Researcher: The target is a DUF6455 domain-containing protein from Rhodobacterales.

Target sequence: MAHSNDDPDLAFWLTRSIGRSIGLNFTTAMEEGRLAPSGYAALIAACRACPHSAACQQWLASAGGPNGARRAPDFCPNGPALQALKPH

Starting minibinder: NNLSKAEQIKELKKLREKFKAKFERKMAAGEESAEEVVEEILEELLASEMSNVRMVGRMGQRFLKAGEYLGEDNAEEVMDALSDIIIMIEAQL

This is the structural model for those sequences.
């Protein structure tokens, strides 16, 4: 039994993991008003629709954890939006 | 679910505070690993009468598995993620 990744929970986790890898803290961004709940939901929806989930998981496994990368992988549909949410 | 919107929001806020305090208390006691404490919290979420809380519990289980698959020691990140999910549920109500 195998499926494409249609689990919205995985999309949520992957979105957060990409953010952490590039130095973004989602909770802080929300507290500071840089990210609204609706914007957060839009990021997750884009990740859920993304056909690159397996590549994303492999990229995260090699990224070295929090702050391990400067920008999201090129295939990430949220890359520009996530970069814009960083404190710089 | 028989709770009004406002009552659900109040219960969700209490839940976030309860489990944050429980996590901090258990970690200070030092008797369990962070992952063990998160697993206890998830079992409580899965037992809730509220379906959206049970959903949060299932999401947390998947987050722990995703962290293991990615080679991350991530129990505190799971707690933060669960808190953010509950905030998002509150905002939808």
């Amino acid at each position: 039994m195998a499926h494409s990744n249609d689990d919205p929970d995985l999309a949520f986790w992957l979105t957060r993991s990409i953010g952490r890898s590039i130095g973004l803290n989602f909770t802080t961004a929300m507290e500071e008003g840089r990210l609204a709940p609706s914007g957060y939901a839009a990021l997750i929806a884009a990740c859920r629709a993304c056909p690159h989930s397996a590549a994303c998981q492999q990229w995260l496994a090699s990224a070295g954890g929090p702050n391990g990368a400067r920008r999201a992988p090129d295939f990430c549909p949220n890359g520009p939006a996530l970069q814009a949410l960083k404190p710089h | 679910n028989n709770l009004s919107k406002a009552e659900q929001i109040k219960e969700l806020k209490k839940l976030r505070e309860k489990f944050k305090a429980k996590f901090e208390r258990k970690m200070a006691a030092g008797e369990e690993s962070a992952e063990e404490v998160v697993e206890e919290i998830l079992e409580e979420l899965l037992a809730s009468e509220m379906s959206n809380v049970r959903m949060v519990g299932r999401m947390g289980q998947r987050f722990l598995k995703a962290g293991e698959y990615l080679g991350e020691d991530n129990a505190e990140e799971v707690m933060d993620a669960l808190s953010d999910i509950i905030i998002m549920i509150e905002a939808q109500l």

Modeller: All structures and binding effects discussed here are predicted by computation, not measured in a laboratory.

Researcher: The first trial makes R58K and D84E in the binder. What happens?

Modeller: The calculation favors the pair, which gives us the working design. D84 already has a salt bridge to target R16 and a hydrogen bond to T27. The longer glutamate keeps both, adds hydrogen bonds to the target's T27 backbone and Y40, and settles against F26 and M30. K58 has no lasting contact, so that extra reach is the likelier explanation.

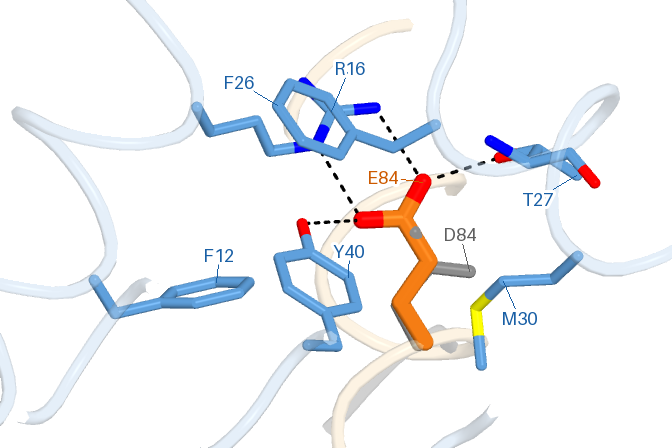
D84E, with the old side chain gray, the new one orange, and target residues including R16, T27 and Y40 blue. Only one of the repeated predictions is pictured each time, with dashes for its possible hydrogen bonds; the text goes by what most predictions agree on, which may be fewer bonds.

Researcher: What about R62K with the reversal E84D?

Modeller: That is disfavored, so the working design stands. Lysine preserves the salt bridge to target D9, but the shorter D84 loses target F26 and the T27 backbone bond, which may account for the decline.

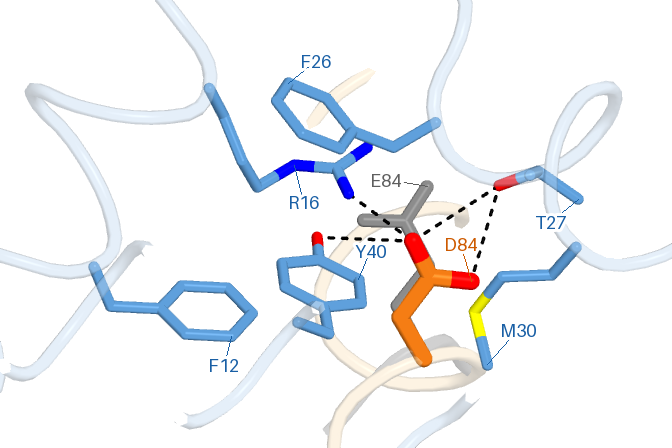
E84D beside target R16, F26, T27 and Y40.

Researcher: And R62K and E84D together with E68L?

Modeller: This too is disfavored. Binder position 68 holds no steady contact either way, and K62 still pairs with target D9. D84 retains target R16 and T27 but lets go of F26, M30 and Y40, again suggesting that aspartate is too short.

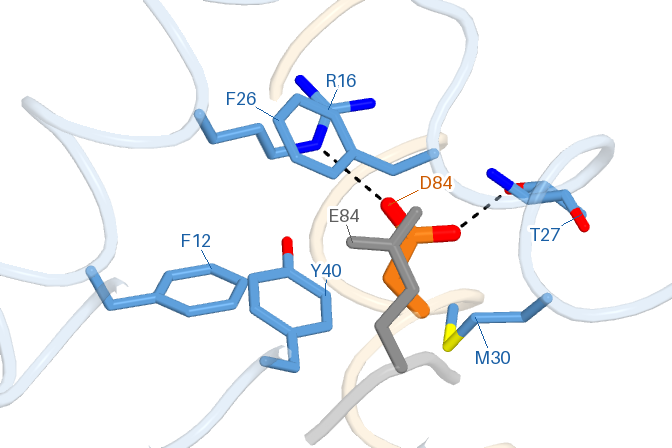
E84D with target R16, T27, M30 and Y40.

Researcher: How do F63G and E84W fare?

Modeller: They are strongly disfavored, and no reliable bound arrangement emerges. Glycine removes a ring that lay against target D9, F12 and W13, while tryptophan puts neutral bulk where an acid paired with target R16. Either could be responsible.

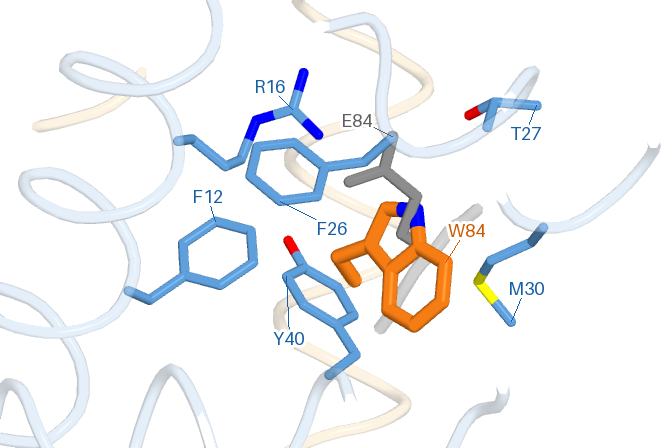
E84W among target F12, R16, T27 and Y40.

Researcher: Next come K5P, F63S and E77H.

Modeller: These are favored by the calculation, and all three enter the working design. E77 formed salt bridges with target R16 and R20; histidine instead rests against W13, S17 and R20 and hydrogen-bonds to R16. S63 keeps only target W13, and P5 has no steady contact. The binder also shifts, bringing its M55 onto target D9 and F12 and its V56 onto W13, while its R62 leaves D9 for L10 and Q57. With so much moving, no single mutation can take the credit.

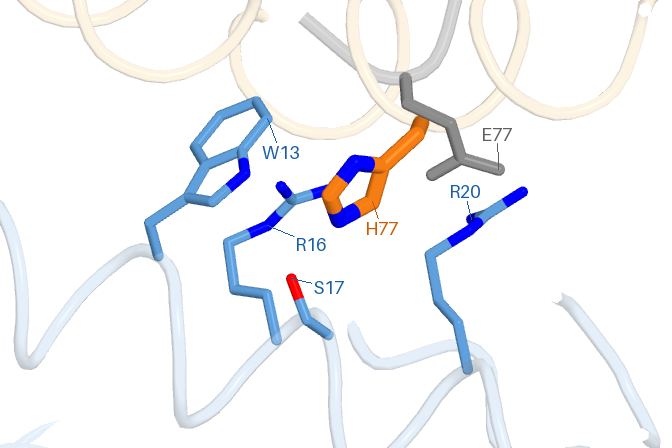
E77H near target W13, S17, R16 and R20.

Researcher: What do R62Q and H77Q do from there?

Modeller: The calculation strongly disfavors them. Q77 preserves much of histidine's role, including the hydrogen bonds to target R16, though it loses S17. Q62 gives up both target L10 and Q57, so I suspect the missing arginine matters more.

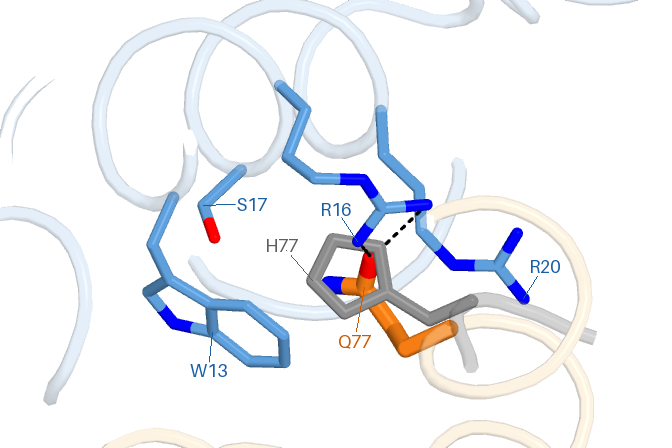
H77Q alongside target W13, R16, S17 and R20.

Researcher: Suppose the mutations are R62L and M88K.

Modeller: That pair is heavily disfavored, and the binder cannot be placed with confidence. Leucine's side chain cannot replace arginine's hydrogen bond to target Q57. Lysine brings a charge to where methionine lay on target P37 and Y40, a patch that plausibly prefers a nonpolar partner.

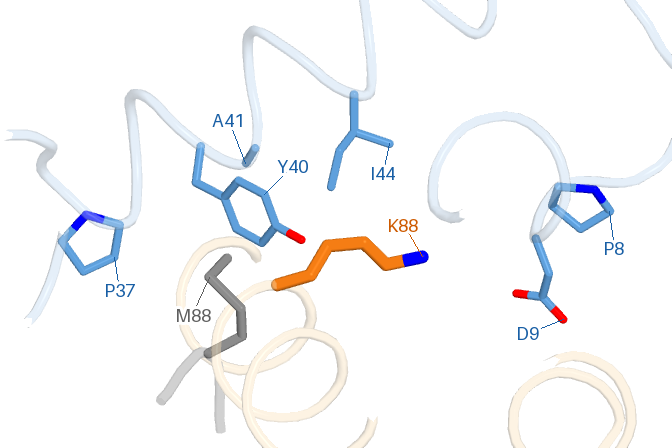
M88K with target P37, Y40 and A41.

Researcher: How about M55I, V56L and R62K?

Modeller: Conservative as they look, they are strongly disfavored. L56 still meets target W13, but I55 loses target F12, and K62 keeps the bond to target Q57 without covering L10. Binder E76 also loses its salt bridge to target R20. Side-chain shape may matter here as much as chemical class.

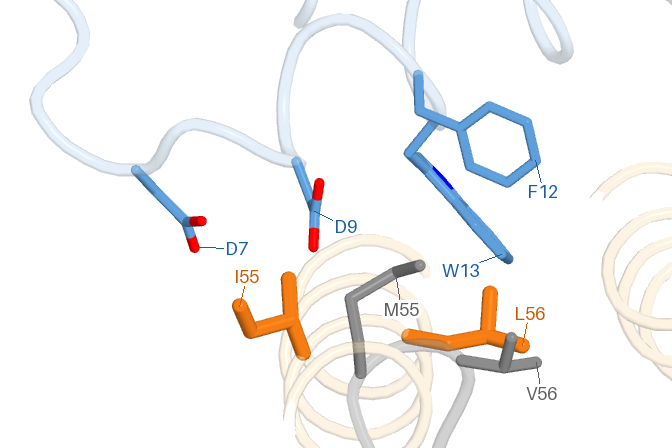
M55I and V56L near target D9, F12 and W13.

Researcher: What comes of R62I, A81L and I87V?

Modeller: The result is strongly disfavored, with no dependable model of the complex. In the working design, A81 sits against target F12 and W13, where leucine may not fit. Valine could fall short of target M30, which I87 touches, and isoleucine cannot make R62's hydrogen bond.

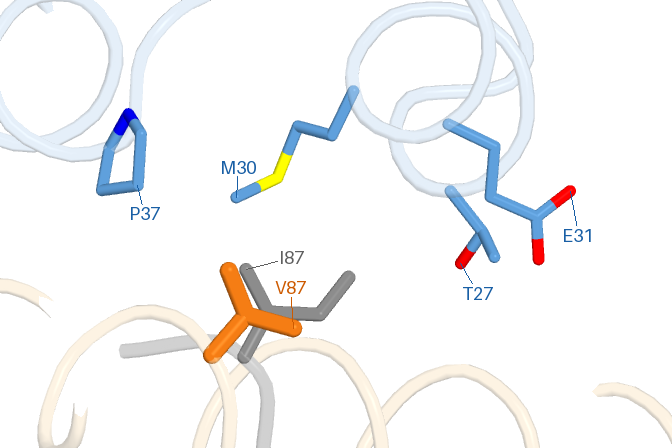
I87V beside target T27, M30, E31 and P37.

Researcher: And A66K, E84M and A91L?

Modeller: They are disfavored by a wide margin. K66 only grazes the target, and L91 stays on target P37 as alanine did. M84 still lies against target R16, M30 and Y40, but the salt bridge and hydrogen bonds are gone. Nonpolar contact seems a poor substitute for them.

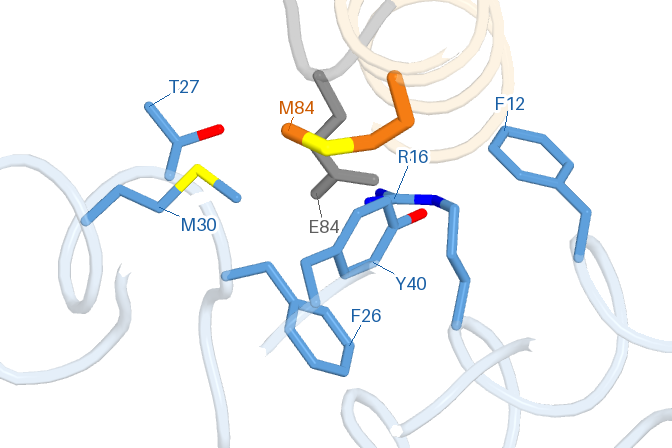
E84M among target F12, R16, M30 and Y40.

Researcher: What is the outcome for A66G with E84K?

Modeller: The calculation strongly disfavors it and finds no convincing placement. A66 had only a glancing contact with target A61, although glycine could loosen the binder's helix. Lysine at 84 would face target R16 with a like charge, probably turning attraction into repulsion.

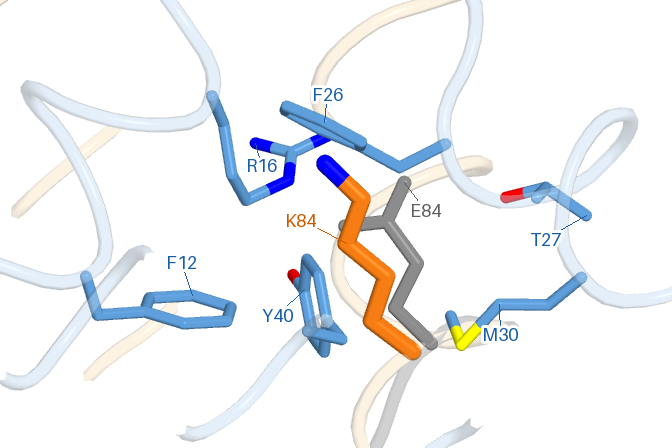
E84K, laid onto the earlier design's pose, near target R16, T27 and Y40.

Researcher: The next trial combines V56F and Y69M.

Modeller: That combination is strongly disfavored. F56 touches target W13 as valine did, and loop position 69 has no stable contact before or after. Elsewhere, binder M55 loses target F12 and binder E76 loses target R20. The larger ring may displace its neighbours, but the contacts at the mutated positions do not explain the drop.

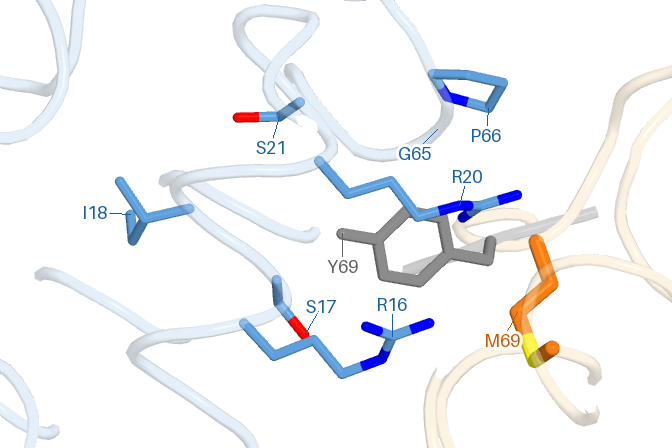
Y69M with target S17, R20, G65 and P66.

Researcher: What about G60S, H77N and E84Y?

Modeller: These are also heavily disfavored, leaving the bound geometry uncertain. Serine adds a side chain where G60 skims target W13, asparagine removes the ring that lay on target W13, S17 and R20, and tyrosine removes the charge facing target R16. Their effects cannot be separated.

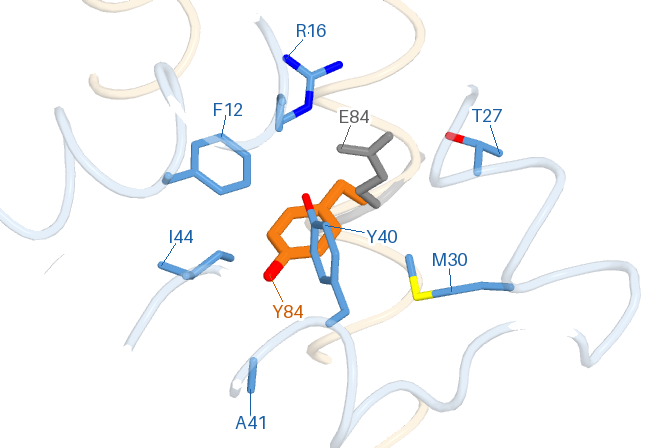
E84Y, superimposed on the earlier design's pose, with target R16, T27, M30 and Y40.

Researcher: How does the binder fare with R62I, H77E and E84D?

Modeller: That variant is disfavored. E77 regains salt bridges to target R16 and R20 but gives up W13 and S17. I62 meets target W13 in place of L10 and Q57, and D84 again misses target F26 and the T27 backbone. The restored charge pairs apparently do not cover those losses.

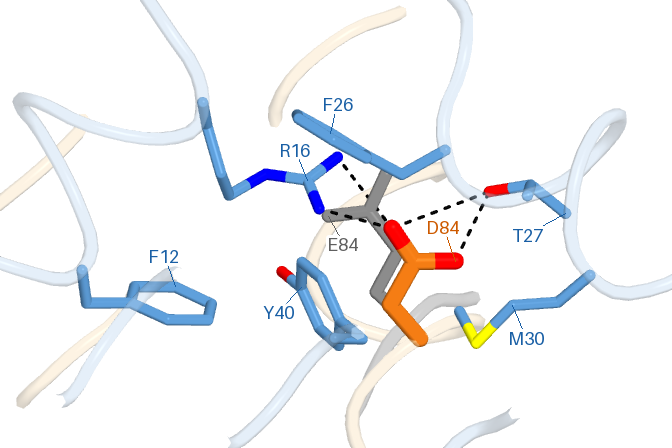
E84D next to target R16, F26, T27 and Y40.

Researcher: And M55I with R62A?

Modeller: The calculation disfavors them strongly. I55 again keeps target D9 while losing F12, and alanine reaches neither target L10 nor Q57. Both binder positions appear to benefit from a long side chain.

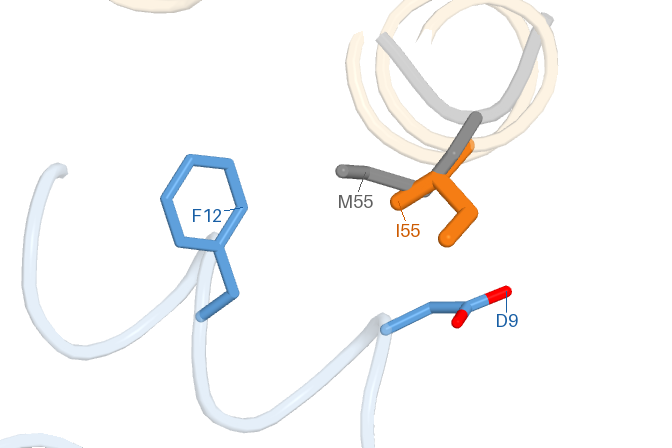
M55I beside target D9 and F12.

Researcher: What happens with M55D and A81F?

Modeller: They are sharply disfavored, and there is no trustworthy complex to inspect. Aspartate would put a negative charge by target D9, where methionine offered a nonpolar surface. Phenylalanine may crowd target F12 and W13, which alanine already touches.

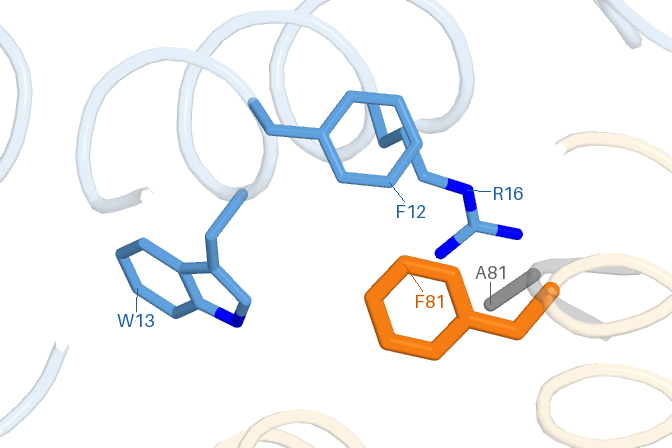
A81F with target F12, W13 and R16.

Researcher: Consider R62T, S83N and E84M.

Modeller: This set is strongly disfavored. N83 gains a hydrogen bond to target T27, which serine only brushed. However, M84 forfeits the polar bonds to target R16, T27 and Y40, and T62 scarcely reaches target Q57. Those losses probably outweigh the gain.

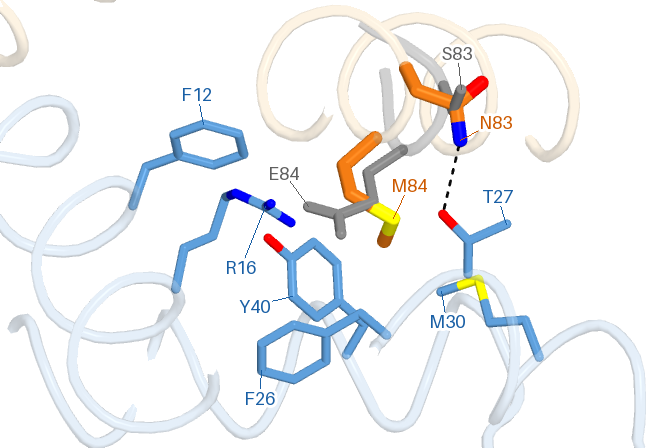
E84M and S83N near target R16, T27, M30 and Y40.

Researcher: What do S63I and Y69D give?

Modeller: A design the calculation disfavors. Position 69 still has no steady partner, and I63, though larger, makes less contact with target W13 than serine did. Binder V56 also loses W13, and binder M59 moves from target D9 and L10 to F12 and R16. The branched side chain may change how this helix sits.

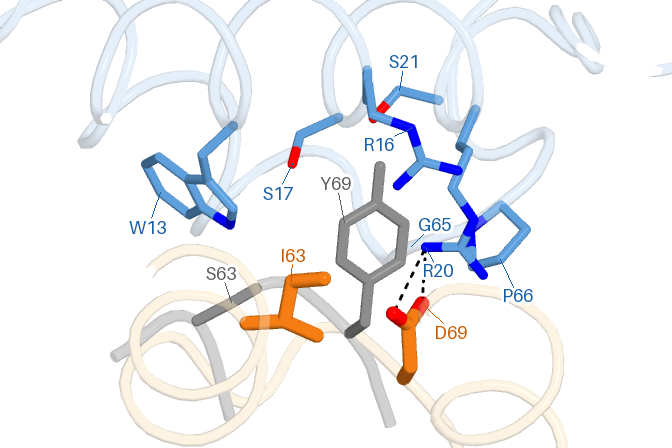
Y69D and S63I with target W13, S17, R20 and P66.

Researcher: And E49D with M59Q?

Modeller: These are strongly favored, and both join the working design. Loop position 49 has no regular target contact with either acid. Q59 keeps methionine's contacts with target D9 and W13 but drops L10. Binder H77 now leans on target R16 rather than S17, binder D80 meets target T27, and binder K58 loses a salt bridge to target D9. A polar amide may suit the surroundings of D9, but the contacts do not explain so large a gain, and neither mutation is tested alone.

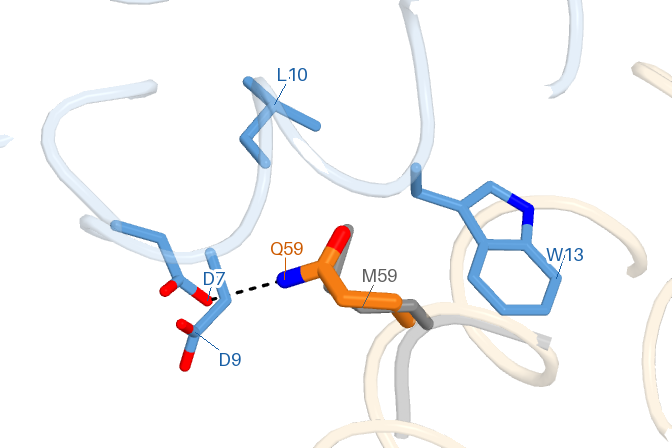
M59Q beside target D7, D9, L10 and W13.

Researcher: Which design is best overall?

Modeller: The one carrying K5P, E49D, R58K, M59Q, F63S, E77H and D84E. The calculation strongly favors it over the start, and its interface is predicted with confidence.

Final sequence: NNLSPAEQIKELKKLREKFKAKFERKMAAGEESAEEVVEEILEELLASDMSNVRMVGKQGQRSLKAGEYLGEDNAEHVMDALSEIIIMIEAQL

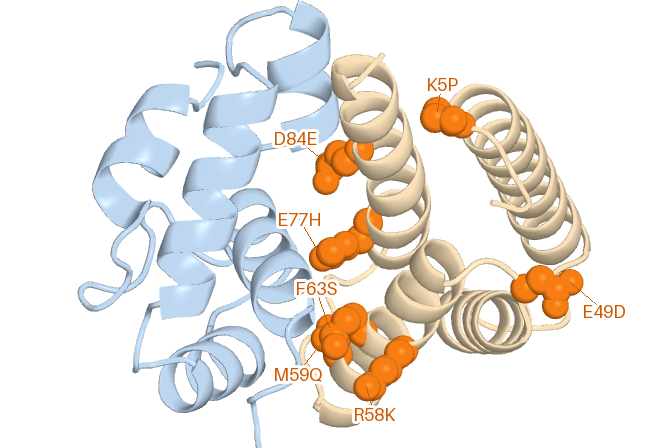
The whole final complex, with the target pale blue, the binder pale orange, and side chains that differ from the start as orange spheres.

Researcher: So what does this target want from a binder?

Modeller: The predictions favor an interface carried by the binder's third and fourth helices. The best-supported feature is glutamate at 84, which pairs with target R16 and is long enough to hydrogen-bond to Y40 and the T27 backbone. They also favor arginine at 62, spanning target L10 and Q57, and methionine at 55, reaching target F12.

Around target W13, the favored design uses small residues at 56, 63 and 81, with glutamine at 59 and histidine at 77. Binder D73, E76 and D80 supply negative charge to target R20, while the nonpolar I87, M88 and A91 cover target M30, P37 and Y40.

The predictions argue against shortening, neutralizing or reversing the acid at 84, replacing R62 or M55, adding bulk at 56 or 81, and putting lysine at 88. Every trial changes several residues together, so each of these preferences remains an inference.